Designing a minibinder against a Sphingomonas I78 family peptidase inhibitor

The target was an I78 family peptidase inhibitor from Sphingomonas, possibly a single domain of the full protein.

Target sequence: MLWLLVLAAMPQEEVGPQEDAGVCAAGQAEVLVGERYRRGVPTRAKRLSGARTVRVMWPGQMVTMDFREDRINVRVDYRRRIVAVRCG

Starting binder sequence: SLPEPEKYAKMTNYYAYVGDKKNARKAFEKLEKVADKKDKEQTAVLQMTAGAVANYNKKEGREWLLKLKKKYSSDPEAVELIDDILAAQ

A model of the two together, with the target as the first chain:
């Protein structure tokens, strides 16, 4: 058992896309809160949440109150910081 | 130091929201004067505010963003942010 060298690199378990048909689960995407918005954040938010689509909510933007189970919302403040991530 | 960039950003957004173009422009000009162009967070406030104005007056807010893109053309992060905001409009 102890003679096998296992690649002890950070486990890559579950880093692939979720296979739940694009239904959004926000828990993993909450790591984005507090980061600066950069190009690539929408892709990371989709990957971390399993969502099919992303909506970035810029300061002062009025958004519909509709709920979409396949969408992750990323709210950005005036200082370019991600302040919330939520499914809907 | 003063929290002045965020103050003028909120004033600009309020005036744009209520349709007061004259005071929105005046507040944005004040924001431009107080934002230290060597401070990336303060310049982000400027760029994000122009983007917020585009939600109420698309033509004017986009015009401001394009002028800022030219002004900050030597700052790749600023250009990238402005382009991302423009694409979202």

All the structures and outcomes here were computed, so every statement about binding is a prediction and none is a measurement.

The first candidate, A52R, ranked worse than the starting design. A52, in the binder's third helix, had rested against P59 in a target loop. The arginine reached further, lying against the target's W58, P59 and Q61 and hydrogen bonding to Y78 and the backbone of P59. Elsewhere, though, binder E6 lost its salt bridge to target R79, and binder M48 slipped off target V76. The added contacts may have come at the expense of the surrounding fit. The starting sequence remained the working design.

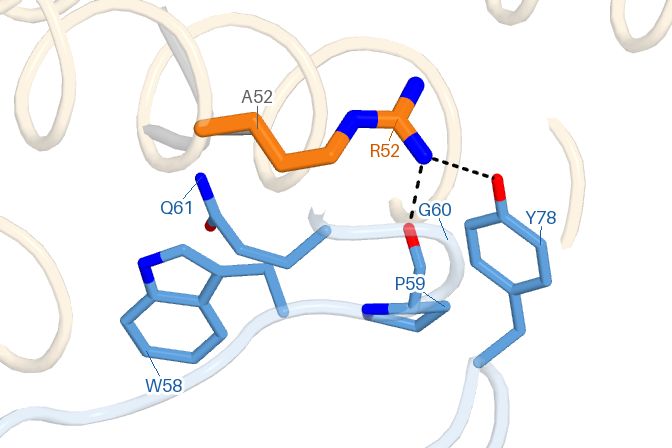
A52R near target W58, P59, G60, Q61 and Y78, with the old side chain in gray, the new one in orange and target residues in blue. Throughout, dashed lines are the polar contacts of just the one model drawn; the text follows the consensus of the predictions, so the two can differ.

The next candidate, E6Y/A52L/E80K/L81W, ranked far worse. Binder E6 had paired with target R79, while A52, E80 and L81 had leaned on the target's P59, R39 and R80, respectively. No reliable model of the new complex emerged. Removing an acid and placing a lysine beside an arginine both seem ill suited to this surface, but the enlarged side chains at 52 and 81 could also have been responsible.

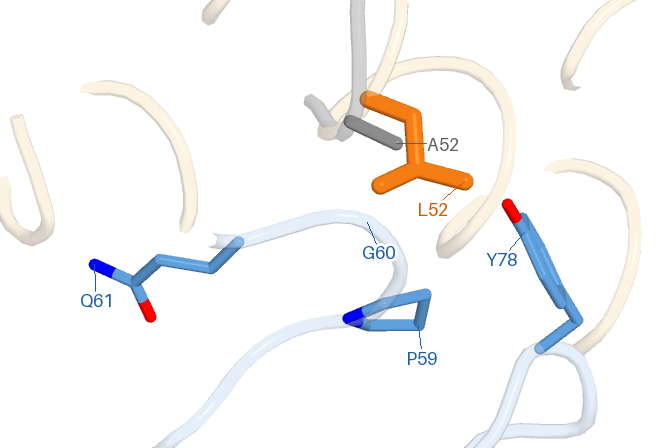
A52L overlaid on the earlier pose, beside target P59, G60, Q61 and Y78.

V45F/E77S/D83E/A88K also ranked far lower, and its position on the target was uncertain. Binder V45 had sat against target R79, E77 had formed salt bridges with target R36 and R80, D83 had grazed target R39, and A88 had touched target W58. Crowding at 45, the lost acid and the added positive charge were all plausible causes that this candidate could not separate.

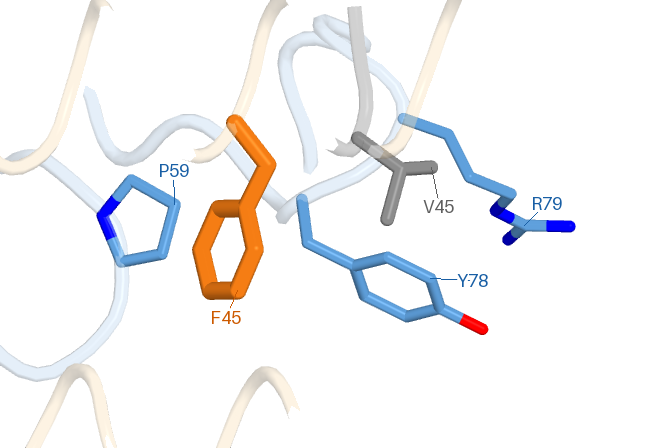
V45F with target P59, Y78 and R79.

D83E on its own ranked better. The aspartate, in the binder's fifth helix, had hardly reached target R39, whereas the glutamate formed a salt bridge with it. Glutamate offers the same charge on a side chain one carbon longer, and that reach probably made the difference. Binder N55 also picked up a hydrogen bond to the backbone of target G60, and binder M48 traded target V76 for R80. This candidate became the working design.

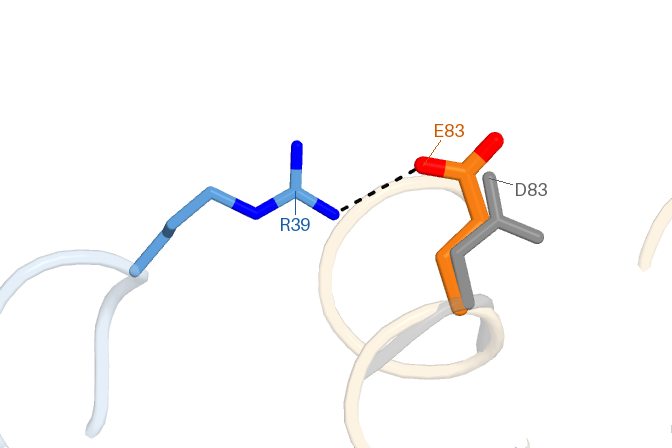
D83E and target R39.

With Q42L/E83H/D84E/I85F, the ranking fell far below the working design, and the complex could not be modelled with confidence. Binder Q42 had only brushed target R79, but E83 and D84 had both paired with target R39, D84 had hydrogen bonded to target Y37, and I85 had rested on target W58. Histidine gave up the negative charge at 83, and both of the following side chains grew, so the combination may have disrupted this whole stretch of the helix.

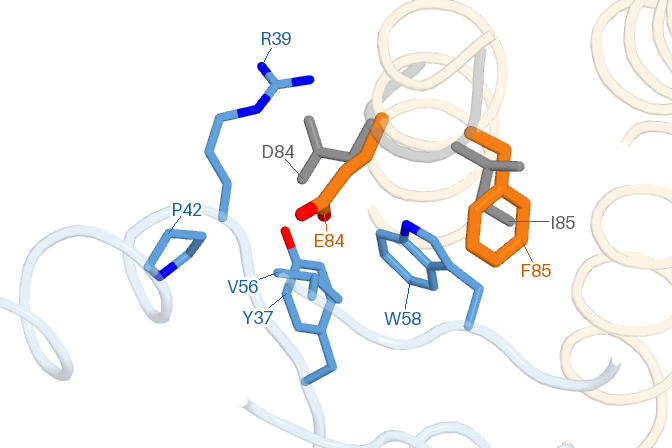
D84E and I85F overlaid on the earlier pose, near target Y37, R39, V56 and W58.

The single mutation A52W ranked far worse. In the working design, this alanine made only glancing contact with the target's P59, G60 and Y78. With tryptophan there, no dependable pose was found. Together with the arginine result, this suggested that position 52 had little usable room. A lightly contacting alanine may be what lets a helix lie close to its target.

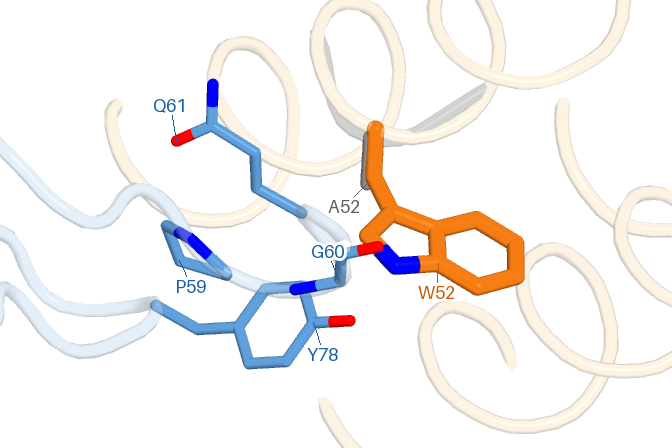
A52W overlaid on the earlier pose, beside target P59, G60, Q61 and Y78.

T49V/A52W/N55Y/D84Y likewise ranked far lower, without a trustworthy pose. Binder T49 had been just within reach of target Y78, N55 had engaged the target's G60 and Q61, and D84 had held target Y37 and R39. Tyrosine at 84 could not preserve the salt bridge. Since A52W alone had produced the same outcome, however, little could be learned about the other mutations.

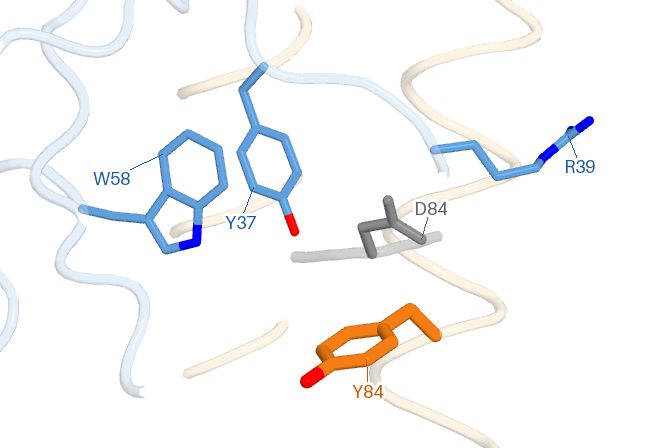
D84Y among target Y37, R39 and W58.

A78R left the ranking about where it was. This alanine in the binder's fifth helix had skimmed target R80, and the arginine found no lasting partner. The pose shifted, bringing binder E6 and K10 against target Y78 and binder Y17 against target M62, while the salt bridges from binder E6 to target R79 and binder E41 to target R81 disappeared. The gains and losses may have roughly cancelled, and the mutation was not kept.

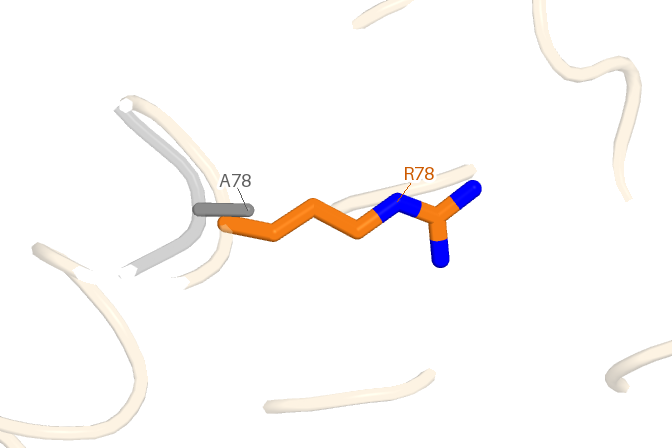
A78R, with the old binder overlaid on the new pose and no target residue near enough to draw.

T49F ranked far worse than the working design. The threonine, in the third helix, had only lightly touched target Y78, and with phenylalanine the binder had no convincing placement. Aromatic rings often pack well together, but they need space to do so. Position 49 lies about one helical turn from 52, and the likely reading was that this face of the helix could not accommodate the ring.

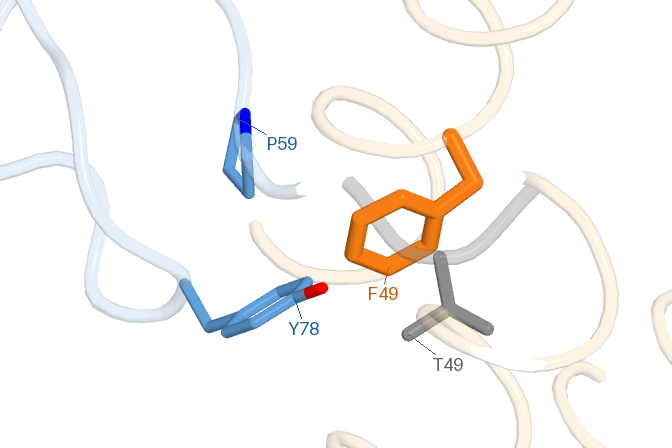
T49F beside target P59 and Y78.

The candidate K40I/A44Q/E77D/L81F ranked far lower as well. Binder position 40 lost its faint contact with target R36, and glutamine at 44 merely brushed target R79, where alanine had packed. Shortening E77 to aspartate removed its salt bridge, at that point with target R38, and its backbone hydrogen bond to target R80. L81 had nestled among the target's Y37, W58 and R80, but F81 kept only R80. The pose also shifted, and no single mutation could be blamed.

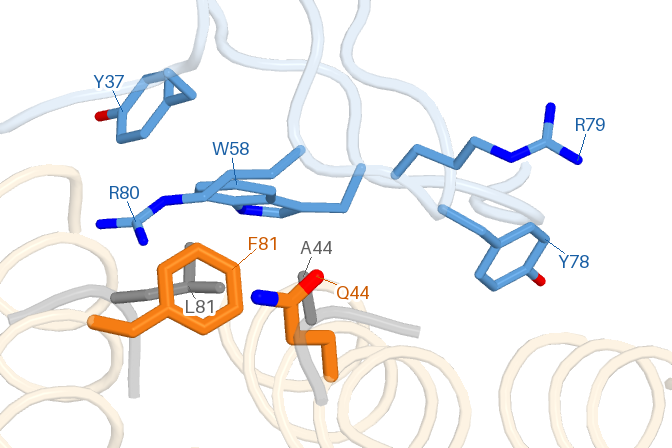
L81F and A44Q with target Y37, W58, Y78, R79 and R80.

L2F/P3E/N55Q/L81F ranked higher. Near the start of the binder's first helix, F2 settled against target Y78 and R79, where leucine had made no stable contact, while position 3 stayed clear of the target. Q55 still lay against target Q61, though it lacked the asparagine's hydrogen bond to the G60 backbone. This time F81 kept Y37, W58 and R80 as partners, showing that its fit depended on the rest of the design.

The pose moved too, adding contacts from binder E6, Y17 and A52 to target Y78, M62 and Q61, respectively, and giving up the E6 salt bridge to target R79. Phenylalanine can lie against both aromatic rings and the flat end of an arginine, so the new rings were plausible contributors, although neither was tested alone. All four mutations entered the working design.

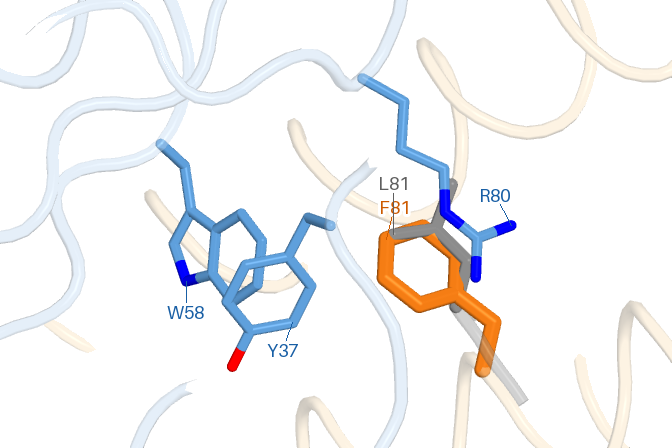
L81F among target Y37, W58 and R80.

E41K/Y56F/E80M/D84N ranked far worse and yielded no credible complex. Binder E41 had formed a salt bridge with target R79, E80 and D84 had done so with target R39, and Y56 had hydrogen bonded to the backbone of target M62. The mutations reversed one charge, neutralized two others and removed the tyrosine hydroxyl. Losing so much complementarity to the arginines was a likely cause, though the individual costs remained unknown.

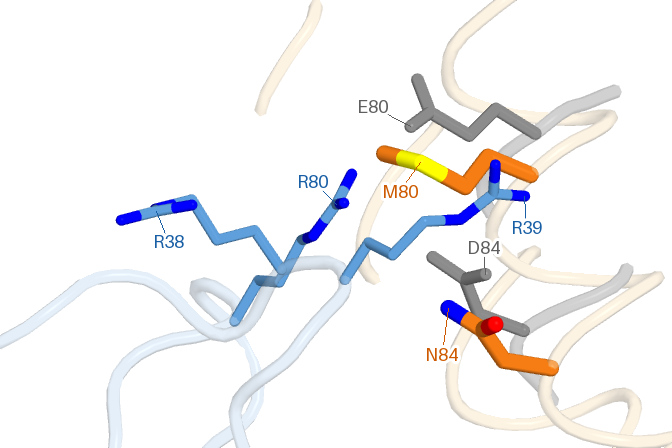
D84N and E80M overlaid on the earlier pose, near target R38, R39 and R80.

For Q55Y, the ranking was far lower. The glutamine had rested on target Q61, and the tyrosine kept that contact while also packing against and hydrogen bonding to target W58. Yet binder A52 and Y56 both came away from Q61, and binder E41 lost its salt bridge to target R79. The ring may have secured its own contacts by unsettling the rest of the third helix.

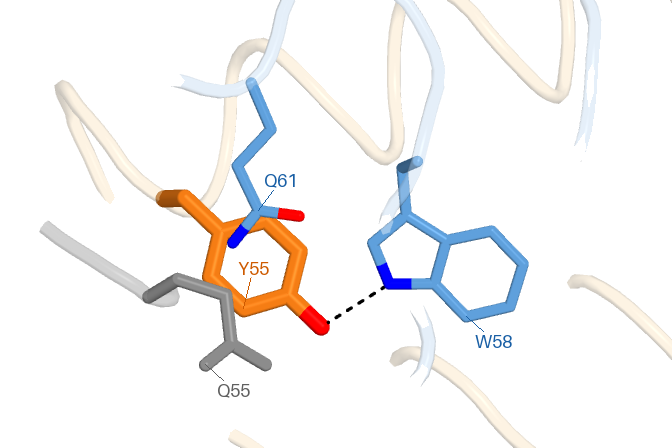
Q55Y with target W58 and Q61.

F28L/V45A ranked about level with the working design. Position 28, in the binder's second helix, stayed away from the target. V45 had packed against target Y78, which the alanine only grazed. Binder A9 and N13 gained contacts with that tyrosine, while binder Y56 lost its hold on target Q61 and M62. The valine therefore seemed dispensable in this setting, but neither mutation was carried forward.

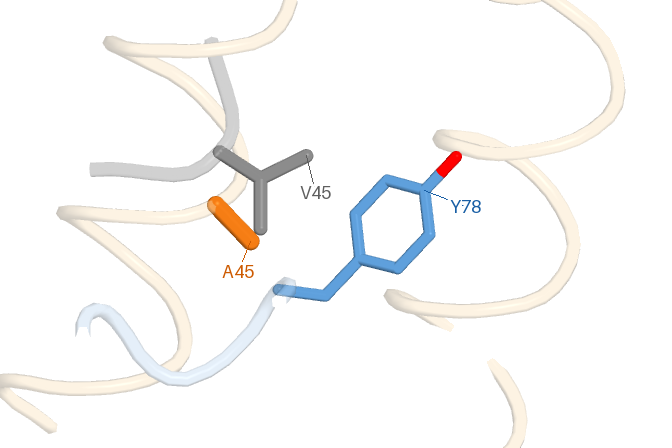
V45A and target Y78.

E41D/A44F/Y56F/E77D ranked far worse. Binder D41 paired with target R36 in place of R79, and D77 lost the salt bridge that E77 had been making with R36. F44 packed against target R80, which the alanine had scarcely touched, while binder M48 lost contact with that arginine. F56 lay against target M62 but had no hydroxyl to bond with its backbone. Keeping the charges did not keep the pairings, although the aromatic substitutions may have shared the cost.

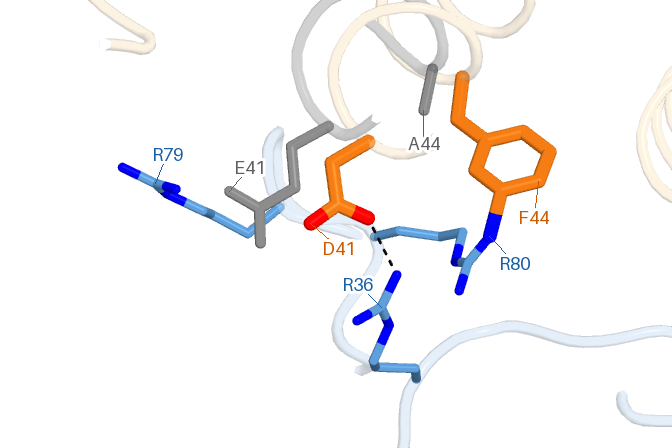
E41D and A44F near target R36, R79 and R80.

E41N alone ranked lower. The glutamate had both lain along target R79 and formed a salt bridge with it, whereas the shorter, neutral asparagine only skimmed the target's R36, Y78 and R79. This was the clearest evidence that the pairing mattered. Since the earlier candidates with lysine or aspartate here had also ranked lower, both charge and reach probably counted.

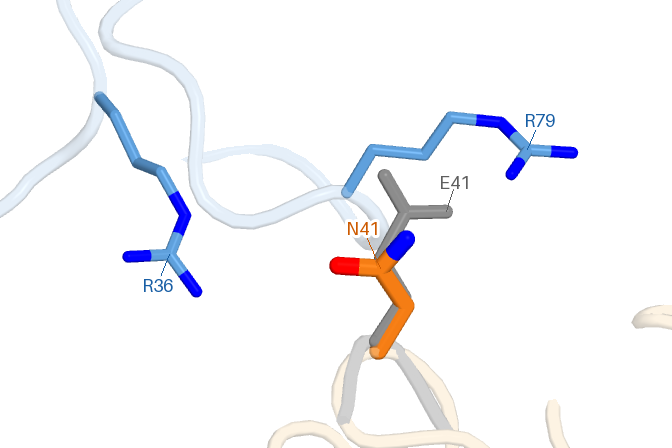
E41N with target R36 and R79.

The ranking for M48Y was far worse. M48, in the middle of the third helix, had fitted among the target's W58, P59, Y78 and R80. Tyrosine still packed against the first three, reached target V76, and hydrogen bonded to the backbone of target D77 and R80. However, binder F2 lost contact with target R79, binder E80 its packing on target R39, and binder F81 its contact with target Y37. Flexible methionine probably filled this site without forcing the adjustments that a rigid ring required.

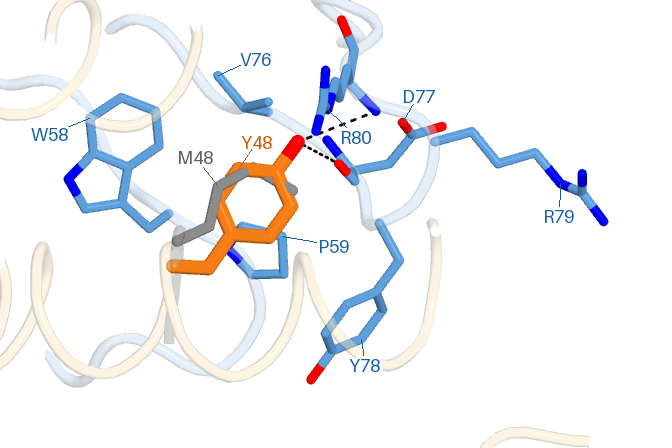
M48Y surrounded by target W58, P59, V76, D77, Y78 and R80.

N13V made no real difference to the ranking. Both side chains, in the binder's first helix, sat at the fringe of the target's P59, G60 and Q61. The position seemed too loosely engaged for a switch from polar to hydrophobic to matter, and the working design kept its asparagine.

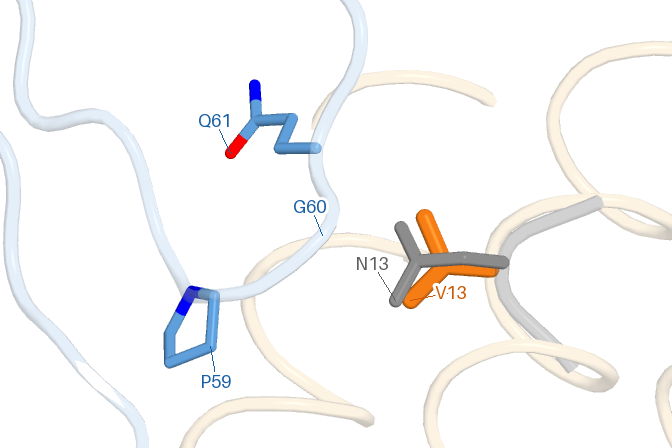
N13V beside target P59, G60 and Q61.

P5A/K37P ranked higher and became the working design. Neither binder position, 5 in the first helix or 37 in a loop, had steady contact with the target before or after. The only gain was between binder A88 and target V56, so the contacts did little to explain the result. Alanine suits helices and proline can stiffen a loop, which makes an effect on the binder's own shape conceivable.

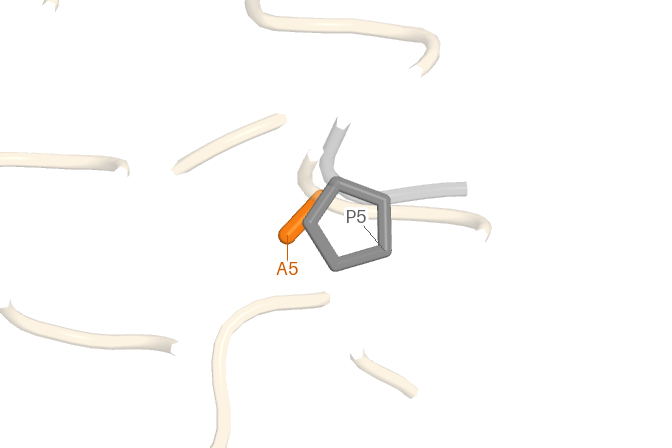
P5A, with no target residue close enough to be drawn.

That candidate was the best overall. It carried L2F/P3E/P5A/K37P/N55Q/L81F/D83E, ranked far better than the starting design, and had a confidently predicted interface.

Final binder sequence: SFEEAEKYAKMTNYYAYVGDKKNARKAFEKLEKVADPKDKEQTAVLQMTAGAVAQYNKKEGREWLLKLKKKYSSDPEAVEFIEDILAAQ

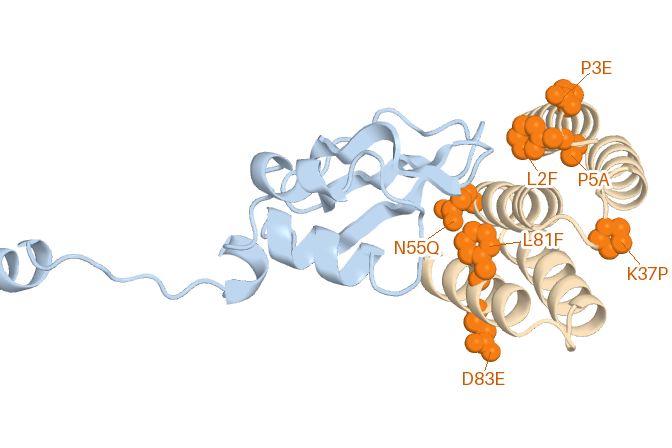
The final complex, with the target in pale blue, the binder in pale orange and side chains that differ from the start as orange spheres.

The predictions favored a binder that met the target's arginines with acids long enough to reach them. Binder E41 paired with target R79, and binder E80, E83 and D84 gathered around target R39, with single mutations supporting glutamate at 41 and 83. They also favored fitted hydrophobic packing: flexible M48 among the target's W58, P59, Y78 and R80, with F81 and I85 against W58 and F2 against Y78 and R79. The two phenylalanines were supported only as part of a combination. Along the target's loop at Q61 and M62, the preferred design had a small alanine at 52, glutamine at 55, and a tyrosine at 56 that hydrogen bonded to the backbone.

The predictions disfavored stripping away those acids, enlarging position 52, or putting aromatic rings at 48, 49 or 55. On this target, a larger side chain often gained contacts of its own while others were lost around it, and the higher-ranking designs kept the binder's third helix free of that extra bulk.